The target was single-stranded DNA-binding protein from Staphylococcus.

Target sequence: MPLINQFQVTGTFSKPPHYFDASETPFITFSIKVKRNYHSKNDKPIYDFLSCKAFGATATYIHETCKEEDHVAITGQIQTRRFEYQGERRYATELVVSQLENFPL

Starting binder: QEEEEEEDEEQEEQQENERLRDIFIEMYKEAIKLLKKARKKKGLSKKIKAKAIAMLARVFSFFFGGDDPKGFRKFVENAMNIAAN

The two are predicted to dock like this:
Amino acid sequence: MPLINQFQVTGTFSKPPHYFDASETPFITFSIKVKRNYHSKNDKPIYDFLSCKAFGATATYIHETCKEEDHVAITGQIQTRRFEYQGERRYATELVVSQLENFPL
Amino acid sequence: QEEEEEEDEEQEEQQENERLRDIFIEMYKEAIKLLKKARKKKGLSKKIKAKAIAMLARVFSFFFGGDDPKGFRKFVENAMNIAAN
Repeated sequence: MPLINQFQVTGTFSKPPHYFDASETPFITFSIKVKRNYHSKNDKPIYDFLSCKAFGATATYIHETCKEEDHVAITGQIQTRRFEYQGERRYATELVVSQLENFPL
Repeated sequence: QEEEEEEDEEQEEQQENERLRDIFIEMYKEAIKLLKKARKKKGLSKKIKAKAIAMLARVFSFFFGGDDPKGFRKFVENAMNIAAN
């Protein structure tokens, strides 16, 4: 039975993406701001800030072509990452981007 | 006098996750600055380099996790190459 793990979102870079110049495996980390399809009770937009990363050629492409406020469509897989912070084991849920398209407007 | 709302609480949790990422990104940038400083300062370079490497270890653990000494060594080598240029 095939496993399904895929995301598709559109949004904007909330900050410049950060590129780690790792010689064998390029790595980039960034945040995508995604508007929800409903507003708060005060009629204000609600945003999700999704933690994203990419590796290899995708990381290089994002590094060379994307900047803060760019509008993009991204697809890929959702993963968890275990890390330690302040002596505690923690888990982050992250979007691993395999494809990205820019929308200049 | 600032009002906290339900959506503000949700945004605050999401922003905490973003804060952790930003903290480690800034730690990485600071480690690079220390490595550049260590190349220029004779009598202090060993201590400054050791501090930078310790910071890089924390950054590597945060972003890549797990026990990966080979990956960490390459991560440090890349940081030193960046600092040398």

All structures and binding effects here were predicted by a model, and experiments might show otherwise.

The first mutant was L20→Y + F63→R + K74→N + N78→Y. Binder L20 had rested against target F83 and Y85, and F63 against target F20, F27 and T29. On the binder's third helix, K74 had paired with target E24, and N78 had contacted target D21 and A22. Predicted affinity decreased sharply, and no reliable complex emerged. Placing a charge against the target's phenylalanines was a plausible cause, though it was not tested alone.

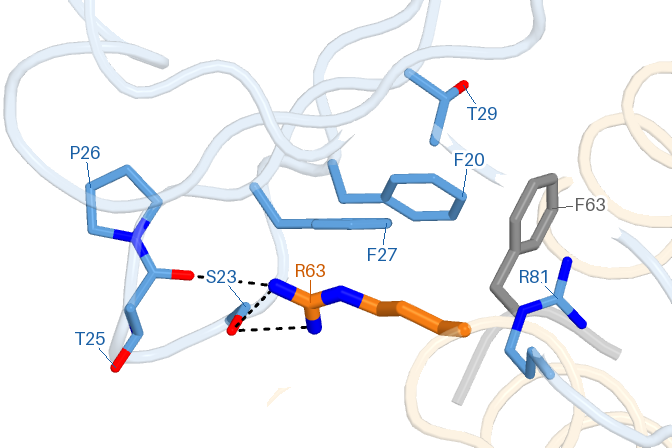
F63→R near target F20, F27 and T29, with the old side chain gray, the new one orange and target residues blue. Dashes in these pictures mark polar contacts in a single prediction; the description keeps to bonds found in a majority of the models.

E18→H + D22→Y + F62→Q + K74→R changed the binder's salt-bridge partners for target K15 and E24, at positions 22 and 74. Binder E18 had hydrogen-bonded to target S31 and S51, and F62 had lain against target F83. The modelled interaction got much weaker, leaving the binder's placement uncertain. Lost charge pairing or aromatic packing could have been responsible.

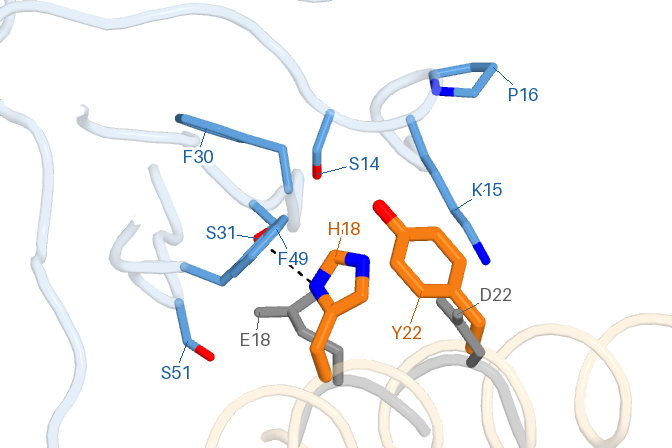
E18→H + D22→Y beside target K15, S31, F49 and S51.

In E4→D + Y28→D + K74→R, binder E4 had lacked a steady partner, Y28 had leaned on target H18 and F20, and K74 had paired with target E24. This mutant was predicted to improve binding and became the running best. D28 hydrogen-bonded to target H18 while still touching F20, R74 kept the salt bridge, and D4 reached target K41. A short hydrogen-bond acceptor may have suited the histidine, but the credit could not be divided.

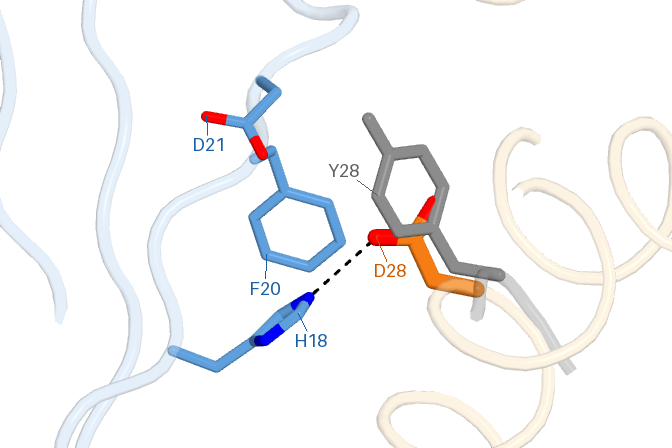
Y28→D with target H18, F20 and D21.

D4→L + F24→S + F62→V + F75→L replaced the aspartate near target K41 and the rings that had met target Y85, F83 and the A22–S23 loop, respectively. A large decrease in predicted affinity followed, with no dependable binding arrangement. Removing so much aromatic surface probably left too little to hold the helices against the target.

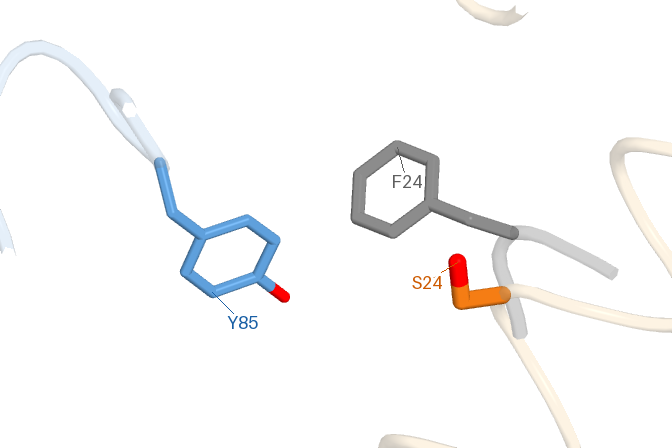
F24→S near target Y85, with the mutant overlaid on the earlier design's pose.

Next came E18→V + L20→I + M27→L + K70→E. Binder E18 had contacted target S31 and F49, and L20 target Y85, while M27 and K70 had no regular partners. The combination was predicted to impair binding severely. The binder could not be placed reliably, so no contacts were available to explain the loss.

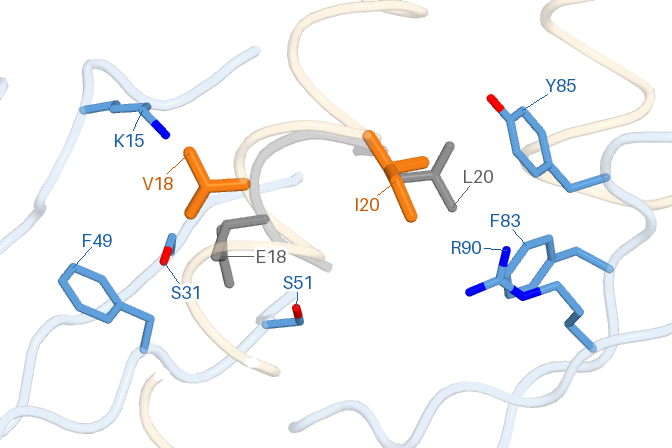
E18→V + L20→I overlaid on the earlier pose, near target S31, F49, F83 and Y85.

Before E3→W + L20→M + I25→H + A79→G, binder L20 had touched target Y85, and I25 target H18 and T29. A79 had grazed target A22, and E3 had made no lasting contact. The modelled interaction got weaker, although W3 reached target K41, M20 added target F83, and H25 hydrogen-bonded to target T29. Binder R21 lost its own bond to that threonine, suggesting that the histidine had displaced a useful interaction.

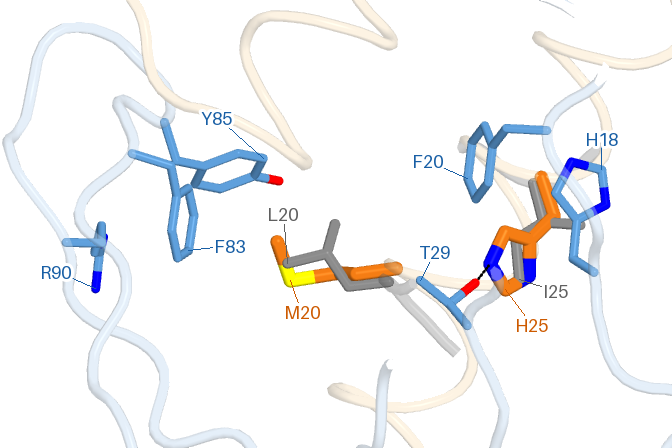
I25→H + L20→M among target H18, T29, F83 and Y85.

D4→E + E10→T + D28→Y + R74→K restored three starting residues and altered E10, which had no steady partner. Binder D4 had touched target K41, while D28 and R74 had bonded to target H18 and E24. Predicted affinity decreased. Y28 packed without the hydrogen bond, and K74 lay against target S23 without the salt bridge, consistent with those polar links being useful.

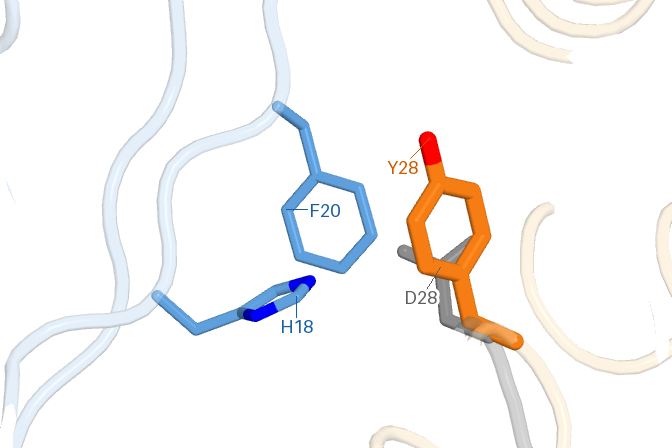
D28→Y against target H18 and F20.

E7→I + A79→I + I82→H altered both ends of the binder. E7 had skimmed target S40 and K41, A79 had skimmed target A22, and I82 had covered target D21 and A22. These mutations were predicted to impair binding. I7 found target I46, while I79 and H82 met target A22 and binder F75 lost it. Extra bulk may have disturbed the fit along that loop.

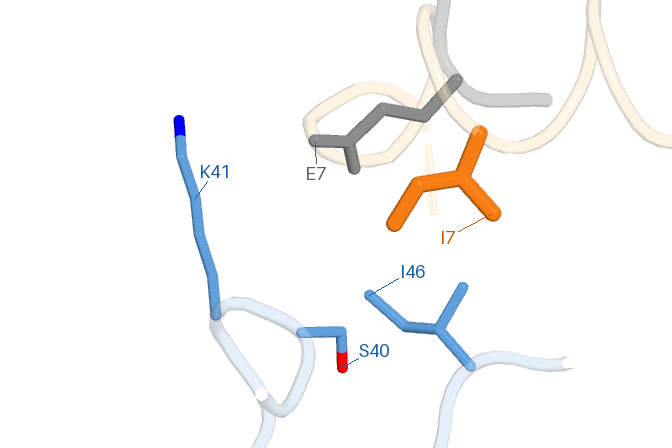
E7→I near target S40, K41 and I46.

E7→L + L20→I + I25→V + I82→L revisited binder E7, near target S40 and K41, and I82, on target D21 and A22. L20 had rested on target Y85, and I25 on target H18 and T29. The modelled interaction got stronger, making this the running best. I20 now lay among target F83, Y85 and R90, and L7 reached target I46. V25 retained target H18, L82 kept its loop contacts, and binder V59 gained target F20. Better hydrophobic fit was the likely shared benefit.

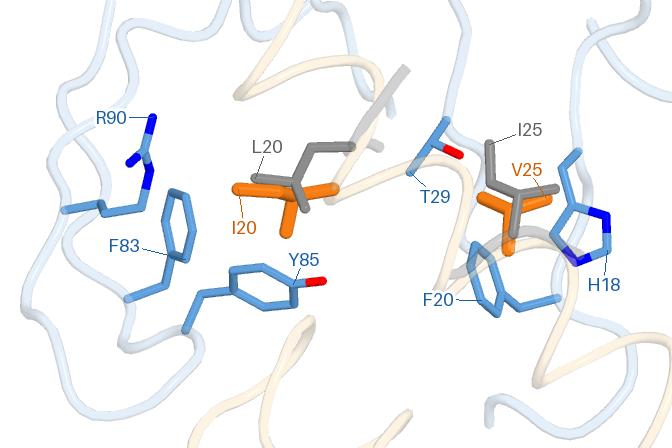
L20→I + I25→V with target H18, F83, Y85 and R90.

In D4→E + I48→L + R74→K, binder D4 had only brushed target S40–N42, R74 had by now only brushed target A22 and E24, and I48 had no stable contact. Predicted affinity stayed about the same, and the mutant was not kept. K74 touched target E24, while E4 and L48 had no steady partners. Conservative changes at loosely engaged positions apparently mattered little.

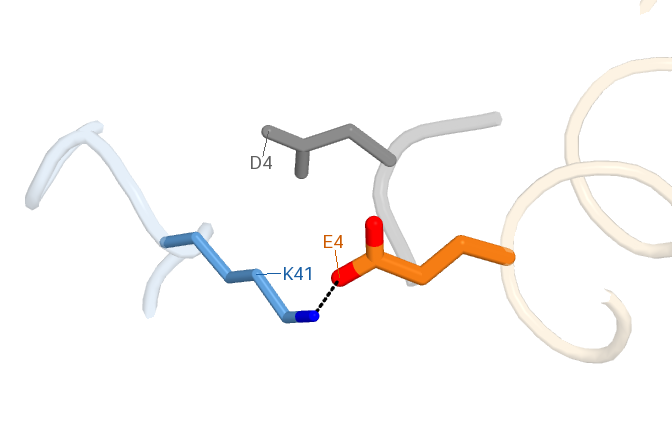
D4→E near target K41, with the old binder overlaid on the new pose.

D4→E + E18→M + V25→I changed the same loosely held aspartate, along with E18, hydrogen-bonded to target S51, and V25, resting on target H18. The modelled interaction was essentially unchanged, so the running best stood. M18 lay against target F49 and S51, and I25 kept target H18. Nonpolar packing may have compensated for the lost hydrogen bond.

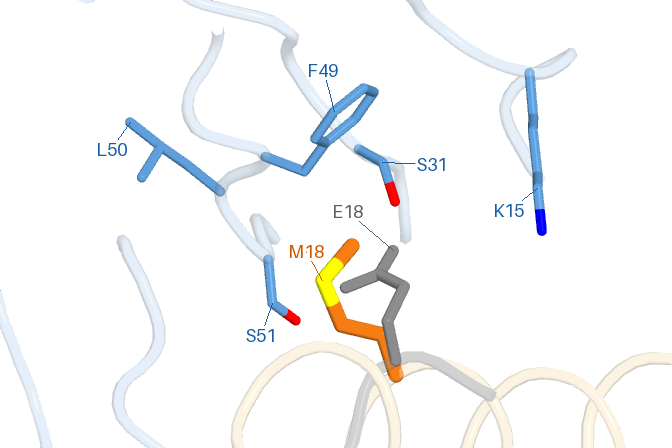
E18→M beside target S31, F49 and S51.

For E3→F + R21→K + K29→R, binder E3 had grazed target Y38 and K41, R21 had bonded to the backbone of target F30 and C52, and K29 had touched target H18. No appreciable change in binding was predicted, and nothing was carried forward. K21 bonded to target T29, S51 and the F30 backbone, R29 kept target H18, and F3 met target N42. Either long, positive side chain seemed able to serve as a hydrogen-bond donor at position 21.

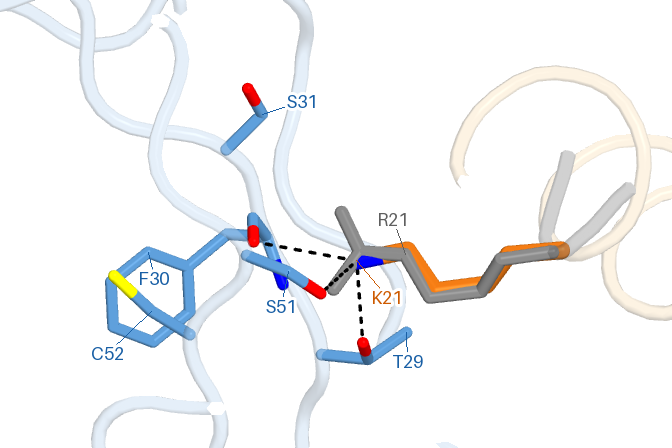
R21→K among target T29, F30, S31, S51 and C52.

E18→V + R58→K + M80→E removed the glutamate bonded to target S51 and changed two residues without steady target contacts. Predicted affinity increased, and this became the running best. V18 only skimmed target S31 and S51, and K58 and E80 remained unengaged. Elsewhere, hydrogen bonds formed from binder E13's backbone to target R90, Q14 to the target Y91 backbone, and R21 to target T29. The smaller valine may have let the first helix settle differently. Since V18 and I20 were now both tolerated, their earlier failure probably reflected the accompanying mutations or background.

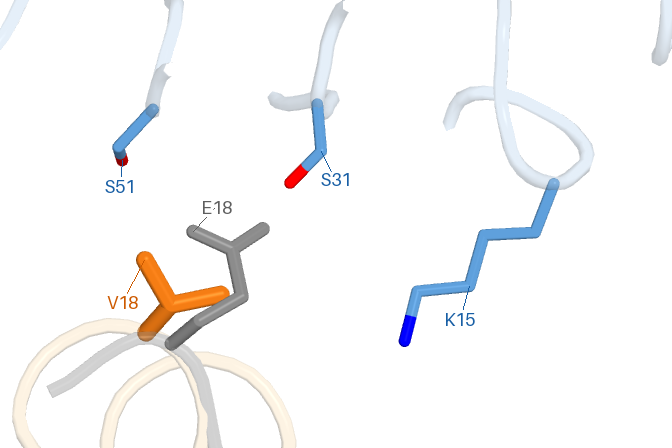
E18→V near target K15, S31 and S51.

I20→L + V25→I + D28→Y + R74→K returned four positions to their starting residues. Binder I20 had contacted target F83, Y85 and R90, V25 and D28 had met target H18, and R74 had paired with target E24. The modelled interaction got far weaker. The binder shifted, L20 retained only target Y85, and Y28 lost target H18. The recently gained bonds from binder E13 and Q14 also disappeared. Because K74 kept the salt bridge, the first-helix mutations were the likelier cause.

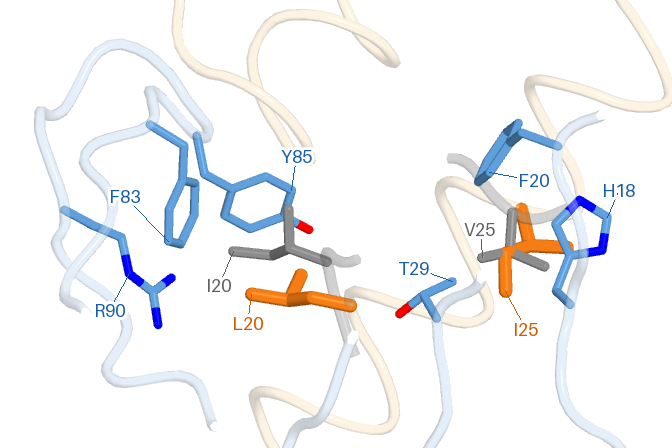
I20→L + V25→I with target H18, F83, Y85 and R90.

In E5→H + E16→K + F63→W + F64→Y, binder E5 had brushed target K41, and E16 had lain against target R90. Both phenylalanines had met target F27, with F63 also on target F20. Predicted affinity decreased steeply. W63 kept its partners and added target T29, but Y64 made only glancing contact, and binder R74 lost its salt bridge. K16 placed a positive charge beside target R90. Repulsion there, or a poorer fit of the larger rings, could have explained the loss.

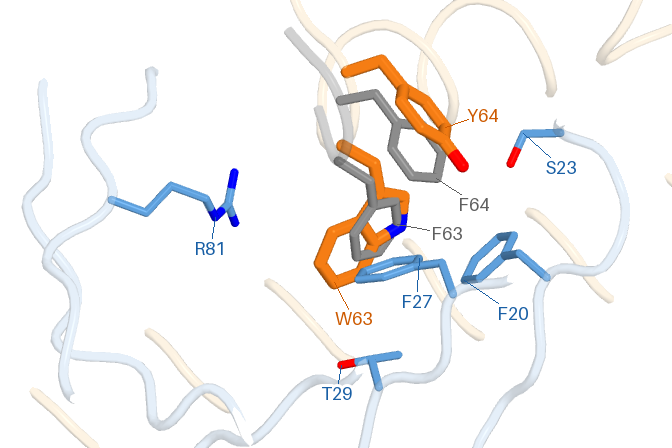
F63→W + F64→Y against target F20, S23, F27 and T29.

D28→H + K29→Y + R74→H replaced the charged residues beside target H18 and the arginine paired with target E24. The mutant was predicted to impair binding. H28 and Y29 both hydrogen-bonded to target H18, while H74 exchanged the salt bridge for a bond to the target S23 backbone. Binder N78 lost its bond to target A22. Hydrogen bonding to the target histidine was apparently not sufficient, and charge may also have mattered.

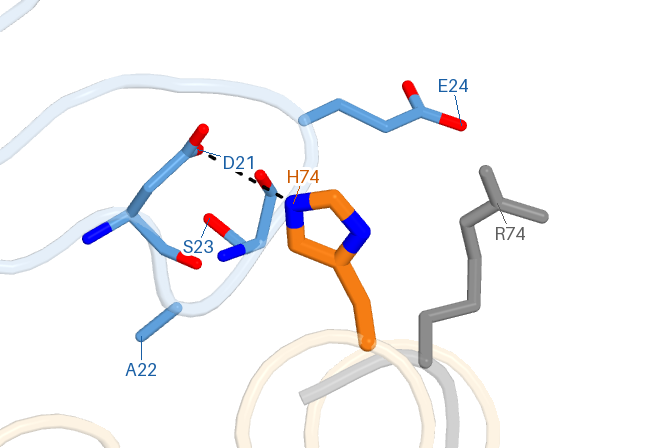
R74→H along target D21, A22, S23 and E24.

Before Q14→H + Q15→F + D28→M + K29→L, binder Q14 had bonded to the backbone of target Y91 and T93, and Q15 to that of target F49. D28 and K29 had contacted target H18. The modelled interaction got much weaker. H14 switched to target F49 and S51, F15 leaned on target F49, and neither M28 nor L29 held target H18. Losing polar anchors at separate points along the helix probably outweighed the new packing.

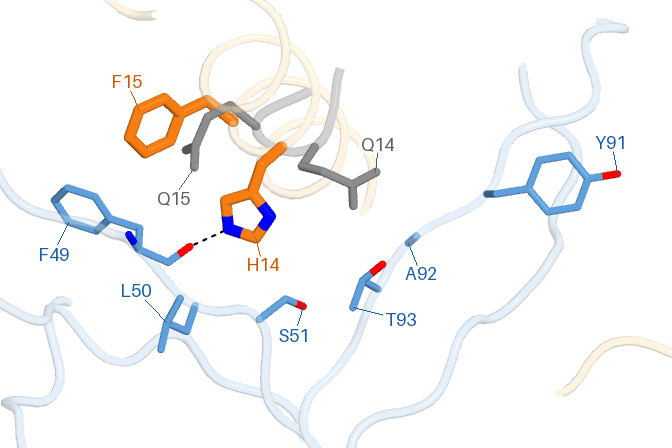
Q14→H + Q15→F near target F49, S51, Y91 and T93.

The best design overall came from E18→V + R58→K + M80→E, and also carried E4→D + E7→L + L20→I + I25→V + Y28→D + K74→R + I82→L. Its interface was modelled with confidence, and its predicted affinity was far above that of the start.

Final binder: QEEDEELDEEQEEQQENVRIRDIFVEMDKEAIKLLKKARKKKGLSKKIKAKAIAMLAKVFSFFFGGDDPKGFRRFVENAENLAAN

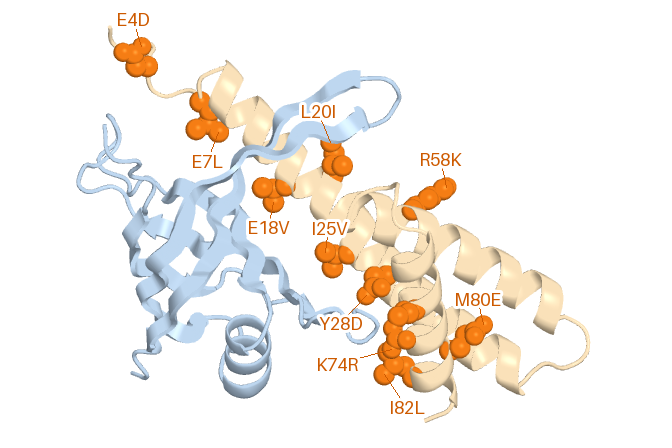
The final complex, with the target pale blue, the binder pale orange and side chains that differ from the start as orange spheres.

The predictions favored hydrophobic cover for the target's aromatic residues, though no mutation was tested alone. Binder I20, F24 and F62 covered the target F83–Y85 patch, while V59, F63 and F64 covered the patch formed by target F20 and F27. Polar anchors completed the interface: glutamines at binder 14 and 15 for the target's strand backbones, arginine or lysine at 21 near target T29 and S51, and aspartates at 22 and 28 for target K15 and H18. Binder R74 paired with target E24, with F75, N78 and L82 along the same target loop.

The favored combinations also had valines at binder 18 and 25 and leucine at 7. Those to avoid, on these predictions, removed or enlarged the interface phenylalanines, put lysine beside target R90, added bulk beside target A22, or traded polar anchors for hydrophobic side chains.